Mutations in a minibinder against a bacterial ferric uptake regulation protein

An arginine projected from a helix in the middle of the site on the ferric uptake regulation protein, a bacterial regulator of iron uptake. The starting design, a helical minibinder of 79 residues, met it with a loop and its third helix. Every structure and outcome here was computed, and none was measured.

Target sequence: MSSQKKQYIETLNQYLSTKGLKKTHQRDVICNIFFAPPHRHYRIEDILEKSRKEDSTISYATVYRTLMLLVEAGLATQRHFGKGQSLFESVASHHHDHLICTQCGVIIEFENDAIEKLQESVAKKHNFKLTNHKMELYGLCHKCK

Starting binder: QKIKLSDFELKVKFMELADIVLHEYGISREEFEKLLSKKYKKIKDKIFQKIMDAFSNPNKYDDEEFDKLFDKFVKELLQ

The predicted pose of the binder on its target:
């Protein structure tokens, strides 16, 4: 767990080096929080609150930019829900797919082996080697249907 | 090189910009949209393109460069 977190932070720092960007303390604080278990979906505000306990000078913009660098480096995904709120999730998390309520925004995470087998079957039929997938199913949850 | 964004990508980046403005300066999204539409012509050709470039290319600007650019953008907006 801490070895995996260290590995992701190293990957980001290598990526930044290729772009001429320096490692910063504030970015390390943010990444330690983002990759720490338990895995969850983070709003920028969630990361900001936690990171400011370590360094009160961390700004919203610094958190946003760090998370976007993680997305660009392939270490995080960004999703937009409702009126522009972003959720960020580490690619290191368990494979899971999402049911998303279009009315209240609740997210239900799931895994289904049969769906995965069908995805492999489709890829095989088209002579693809699958390396990853993301699936989001939009609808209405129990409370909103 | 100037980056061309689809209408969807532009809307997403605008919403991200508005969130930063809200949290850093306390300006609501509605107020920000008003200010931007009033100042749109003045800002669009110079600073707005730079700020949108920085949002689309986070690896191109370090934090100090971004903060200076963002502060300049907000000053232009509030002028």
């Amino acid at each position: 767990m801490s070895s995996q977190k260290k590995q992701y932070i190293e990957t980001l720092n290598q990526y930044l080096s290729t772009k001429g960007l320096k490692k910063t303390h504030q970015r390390d604080v943010i990444c330690n929080i983002f990759f720490a278990p338990p895995h969850r979906h983070y709003r920028i505000e969630d990361i900001l609150e936690k990171s400011r306990k370590e360094d009160s000078t961390i700004s919203y913009a610094t958190v946003y930019r760090t998370l976007m660098l993680l997305v660009e480096a392939g270490l995080a995904t960004q999703r937009h829900f409702g009126k522009g709120q972003s959720l960020f999730e580490s690619v290191a998390s368990h494979h899971h797919d999402h049911l998303i309520c279009t009315q209240c925004g609740v997210i239900i995470e799931f895994e289904n082996d049969a769906i995965e087998k069908l995805q492999e079957s489709v890829a095989k039929k088209h002579n693809f080697k699958l390396t990853n997938h993301k699936m989001e199913l939009y609808g209405l949850c129990h409370k909103c249907k | 090189q100037k980056i061309k964004l689809s209408d969807f990508e532009l809307k997403v980046k605008f919403m991200e910009l508005a969130d930063i403005v809200l949290h850093e300066y306390g300006i609501s999204r509605e107020e920000f949209e008003k200010l931007l539409s009033k100042k749109y012509k003045k800002i669009k050709d110079k600073i707005f393109q730079k700020i949108m470039d920085a949002f689309s290319n986070p690896n191109k600007y370090d934090d100090e460069e971004f903060d200076k650019l963002f502060d300049k953008f907000v000053k232009e907006l509030l002028q």

That arginine, target R65, shared its helix with Y60, A61, Y64, M68, L69 and E72. The binder's first helix lay against target Y60 and Y64 and reached toward H80, K83 and G84. Each round mutated the best design so far, called the parent, and was compared with it.

Round 1 made the mutation F66Q in the binder's third helix, where the phenylalanine rested against target R65. The variant was a far poorer predicted binder and was dropped. It could not be placed on the target with confidence. An aromatic ring can cover the long, flat-tipped side chain of an arginine, and a flexible, polar glutamine was probably a poor substitute.

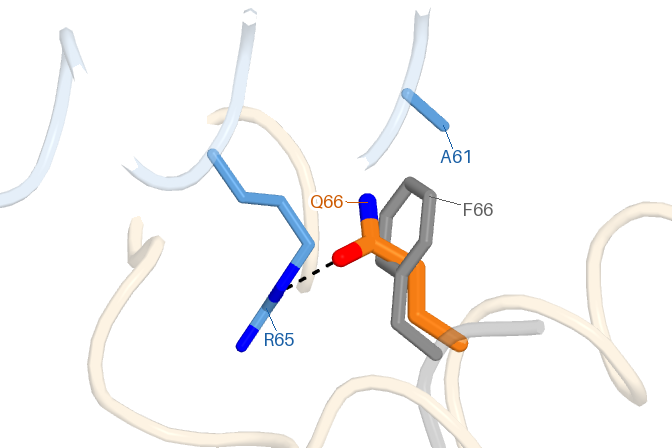
Binder mutation F66Q near target A61 and R65, with the old side chain in gray, the new one in orange and target residues in blue. Throughout, dashed lines are the polar contacts of just the one model drawn; the text counts only contacts that most of the models share.

In round 2, M15G removed a first-helix side chain that lay against target K83 and G84. This design came out ahead in the prediction and became the parent. The glycine made no lasting contact, and binder N59 lost its hydrogen bond to target Y15, so the contacts did not explain the gain. The methionine may have crowded the target loop.

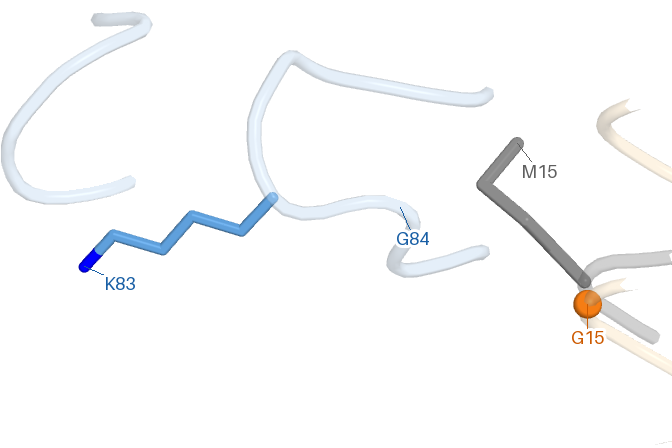
Binder mutation M15G beside target K83 and G84.

Round 3 combined D19N and N59S. Binder D19, in the first helix, leaned on target Y60, while N59, in the loop, touched target K19 and E72 and hydrogen-bonded to the latter. The pair gave a better predicted binder and was carried forward. N19 stayed against Y60 and added a hydrogen bond to the backbone of target G84. Binder S59 kept the K19 contact and bonded to E72 through both side chain and backbone. An amide can donate hydrogen bonds where a carboxylate cannot, and a small serine may have let the loop settle closer, but neither mutation was tested alone.

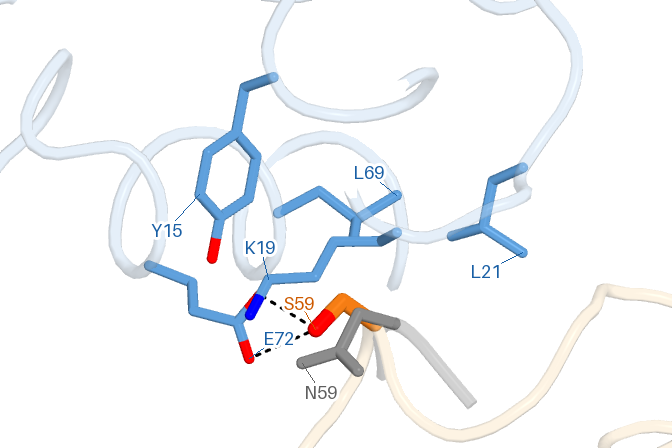
Binder mutation N59S among target Y15, K19, L21, L69 and E72.

Round 4 introduced D62S in the binder loop, where the aspartate by then only grazed target L21 and R65. The prediction was essentially unchanged, and the parent was kept. Serine made equally faint contact, suggesting that the negative charge contributed little despite the nearby arginine.

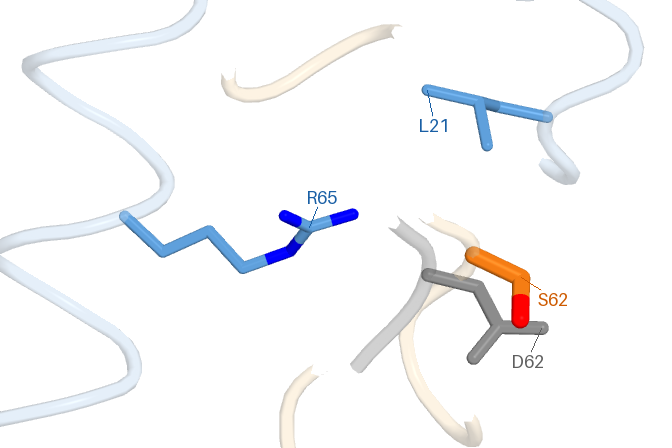
Binder mutation D62S near target L21 and R65.

Round 5 brought together Y25F, F55M and N57R. Binder Y25, in the first helix, had no regular contact with the target; F55, in the second, sat against target Y64; and N57, in the loop, brushed target E72. By the model, the variant was more likely to bind, and it replaced the parent. The contacts hardly changed: M55 still met Y64, R57 only brushed E72, and F25 stayed off the interface. A pliable methionine may have fitted the tyrosine better, or the arginine may have been loosely attracted to the glutamate, but the gain belonged to the group.

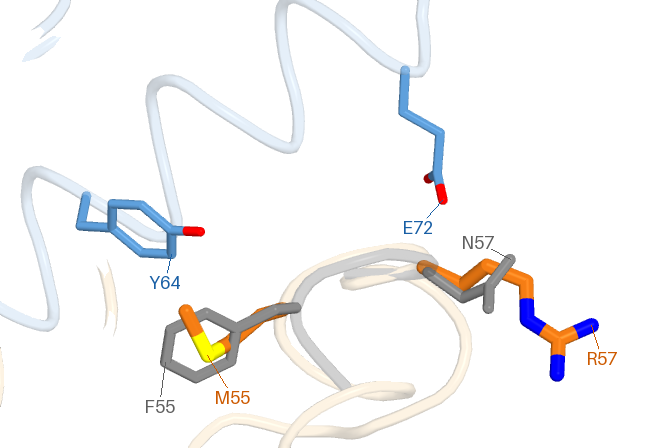
Binder mutations F55M and N57R with target Y64 and E72.

Round 6 paired E24Q with F70L. Binder E24, in the first helix, hydrogen-bonded to the backbone of target Y60 and A61 and lay against A61, whereas F70, in the third helix, did not engage the target. The result was a better predicted binder and became the parent. Q24 retained the Y60 bond and the A61 packing but lost the bond to A61, and L70 remained out of contact. Nothing in these contacts accounted for the improvement.

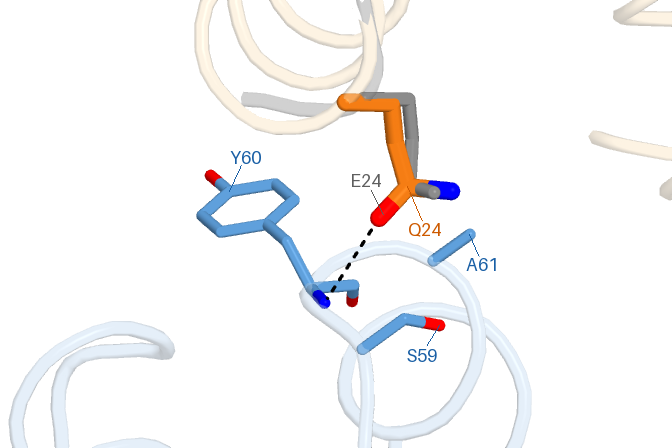
Binder mutation E24Q beside target S59, Y60 and A61.

The mutations in round 7 were V12I and D62T. Binder V12, in the first helix, touched target H80, and D62 lay at the fringe of target L21 and R65. The variant came out level in the prediction and was not retained. Both replacements kept the old contacts, and a hydrogen bond appeared between binder R29 and the backbone of target K83. The histidine apparently accepted either branched hydrophobic residue.

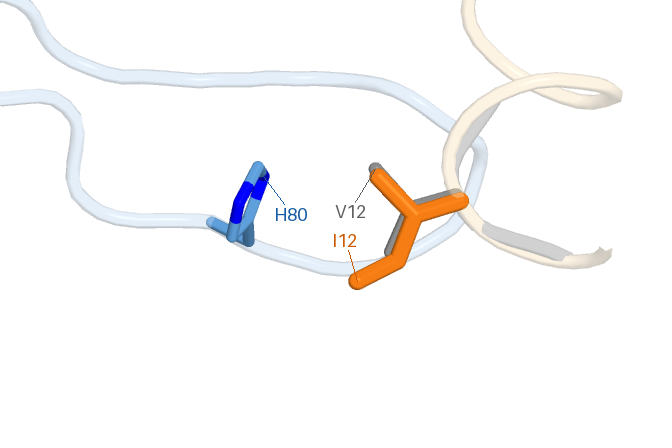
Binder mutation V12I next to target H80.

Round 8 tested K60N and D67M. Binder K60, in the loop, had no stable partner on the target, and D67, in the third helix, only skimmed target A61. Predicted binding stayed about the same, so the parent stood. N60 and M67 were just as peripheral, which probably explained why losing their predecessors' charges mattered little. The bond from binder R29 to target K83 reappeared, again without evident benefit.

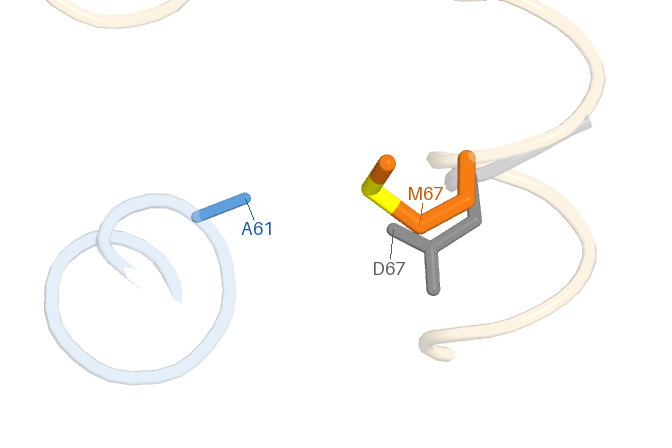
Binder mutation D67M near target A61.

Round 9 applied Q24Y, R57L and D62I. Binder Q24 bonded to the backbone of target Y60 and packed against A61, R57 lightly touched target E72, and D62 grazed target L21 and R65. The design fell far behind in the prediction and was discarded. No reliable binding arrangement emerged. Since position 62 had tolerated other residues, suspicion fell more on a bulky tyrosine against the target backbone or on the loss of the arginine, though the three effects could not be separated.

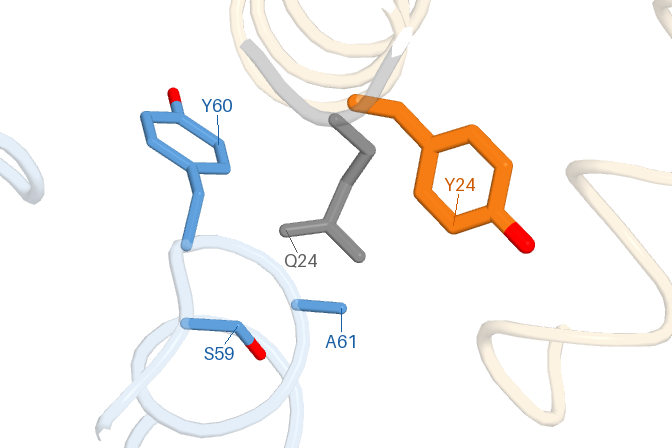
Binder mutation Q24Y beside target S59, Y60 and A61.

In round 10, K38E reversed the charge of a second-helix residue that made no sustained contact with the target. The variant was about as likely to bind, by the model, and the parent remained. E38 also stayed clear of the target, the probable reason for the indifference, although binder F66 picked up a contact with target A61.

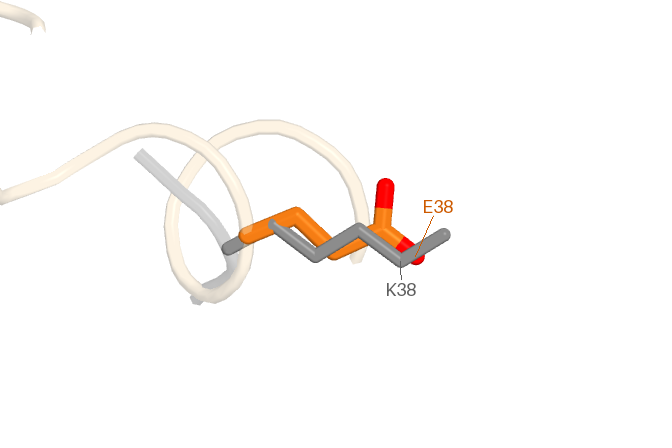
Binder mutation K38E, with no target residue close enough to be drawn.

Round 11 combined Q24E with E33D. Binder Q24 met target Y60 and A61, while E33, in the second helix, lay outside the interface. The prediction barely moved, and neither mutation was kept. E24 restored the hydrogen bond to the backbone of A61, and D33 found no partner. The extra bond seemed to bring no net gain.

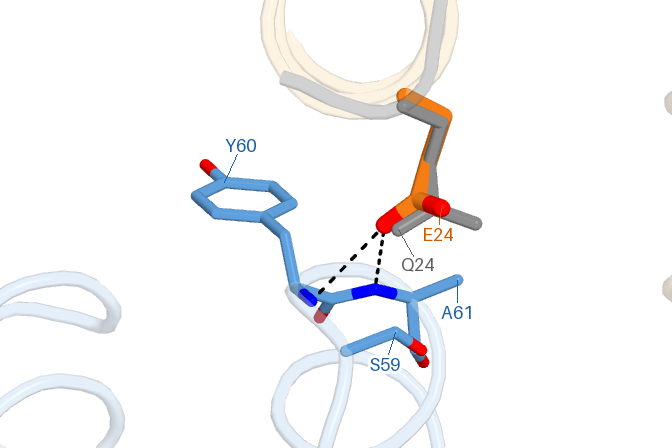
Binder mutation Q24E near target S59, Y60 and A61.

Round 12 made M55Y and D63N. Binder M55 rested on target Y64, and D63, in the third helix, formed salt bridges with target R27 and R65. This was a much poorer predicted binder and was set aside. Y55 still met Y64, and binder R29 bonded to the backbone of target K83, but N63 offered only a hydrogen bond to R65. Removing the negative charge between the arginines was the likeliest cause, although the tyrosine may have contributed.

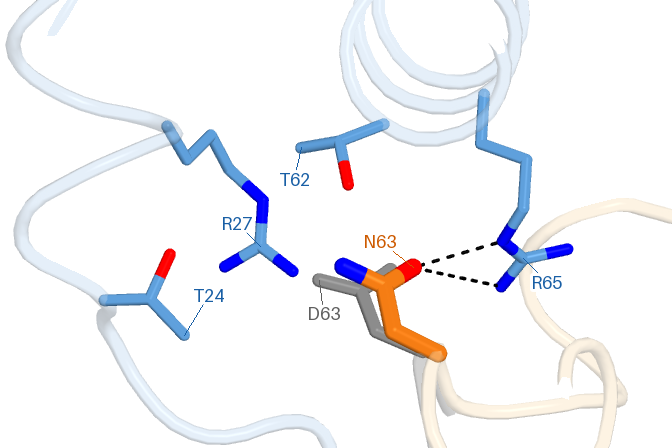
Binder mutation D63N among target T24, R27, T62 and R65.

Round 13 joined P58E to D63R. Binder P58, in the loop, nestled against target M68, L69 and E72, with its backbone hydrogen-bonded to R65, and D63 paired with target R27 and R65. By the model, the variant was far less likely to bind, and the parent was kept. Its position on the target was uncertain. Either mutation could have been responsible: R63 would put a positive charge among arginines, and E58 would bring a negative one to a largely hydrophobic patch beside E72.

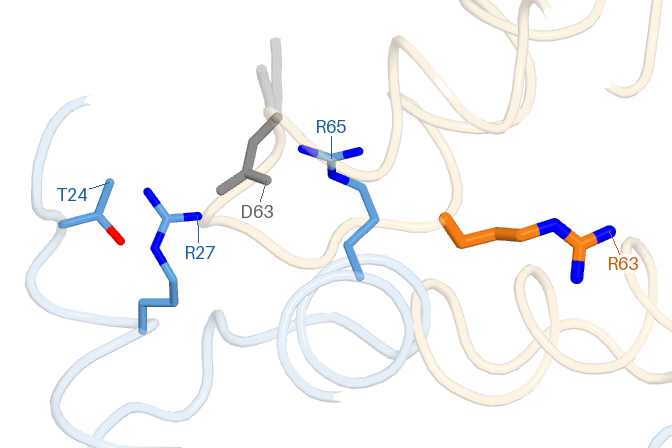
Binder mutation D63R, laid onto the parent's pose, with target T24, R27 and R65.

Round 14 made Q24E alone, replacing the glutamine that contacted target Y60 and A61. The variant drew level with the parent in the prediction and was not adopted. E24 bonded to the backbone of both target residues and still packed against A61. Because undoing E24Q cost nothing evident, the gain in round 6 probably owed more to F70L, perhaps through packing within the binder.

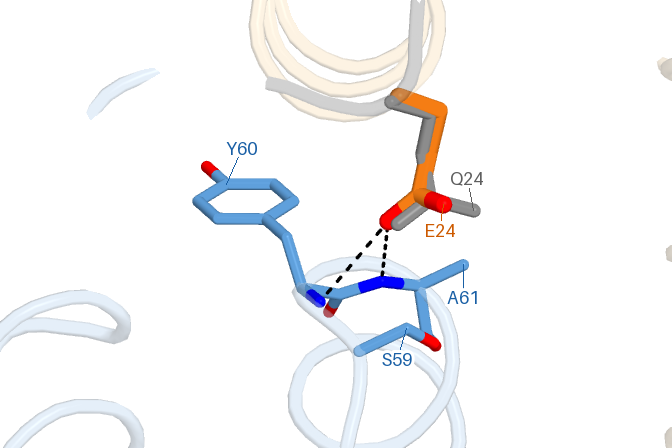
Binder mutation Q24E with target S59, Y60 and A61.

Round 15 grouped Q24E with Q49K and K68R. Binder Q24 lay against target Y60 and A61, while Q49 and K68, in the second and third helices, had no consistent target contact. The design was a comparable predicted binder, leaving the parent in place. E24 again bonded to both backbone positions, and binder K49 and R68 stayed off the interface, where they presumably had little influence.

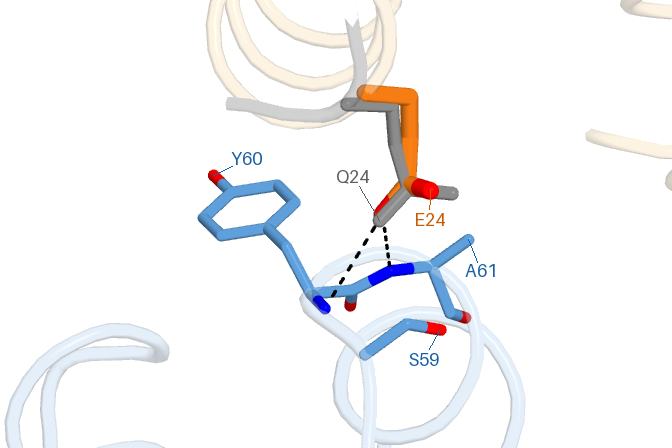
Binder mutation Q24E alongside target S59, Y60 and A61.

Round 16 tested D62E and D67I. Binder D62 was in marginal contact with target L21 and R65, as D67 was with target A61. The variant came out neither ahead nor behind in the prediction and was not kept. The longer E62 packed against L21, I67 brushed target A61 and T62, and binder E16 lost a contact with target G84. These small shifts at the rim apparently had little net effect.

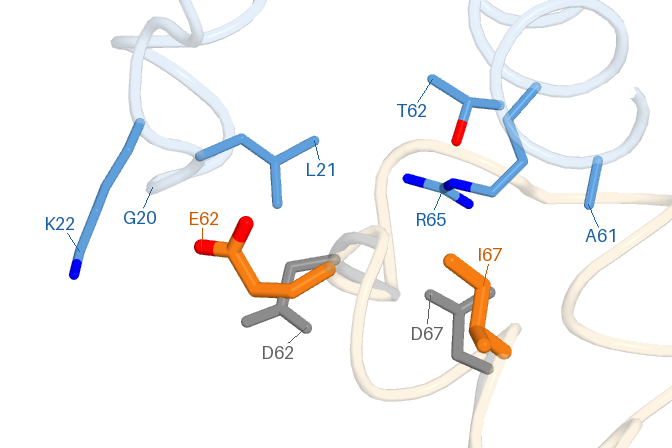
Binder mutations D62E and D67I near target G20, L21, K22, A61, T62 and R65.

The best design overall was the one from round 6, carrying M15G, D19N, E24Q, Y25F, F55M, N57R, N59S and F70L. It was a far better predicted binder than the starting design, and its interface was modelled with confidence.

Final binder: QKIKLSDFELKVKFGELANIVLHQFGISREEFEKLLSKKYKKIKDKIFQKIMDAMSRPSKYDDEEFDKLLDKFVKELLQ

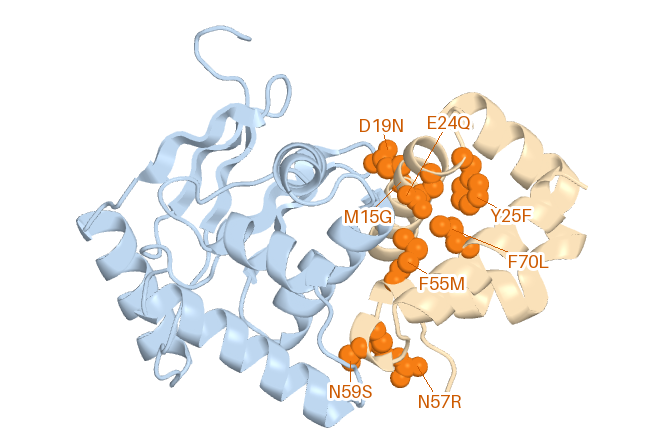
The final complex, with the target in pale blue, the binder in pale orange and side chains that differ from the start as orange spheres.

The predictions favored a binder that surrounded target R65, with an aspartate at binder position 63 bridging it and R27, a phenylalanine at 66 against its side chain, and backbone hydrogen bonds from binder P58 and Y61. The proline also covered target M68 and L69, and a serine at binder position 59 bonded to target E72. Target Y60 and Y64 were met by binder I20, H23 and M55, with binder E16 hydrogen-bonding to Y64 and Q78; positions 16, 20 and 23 were never varied. Near target G84, the favored design had glycine at binder position 15 and asparagine at 19. Valine or isoleucine served at 12, glutamine or glutamate at 24, and positions 62 and 67 were permissive.

The predictions argued most directly against a polar glutamine in place of binder F66. They also disfavored designs that removed or reversed the charge of D63, or put tyrosine at 24 or 55, leucine at 57, glutamate at 58 or isoleucine at 62, though each of these was seen only alongside other mutations.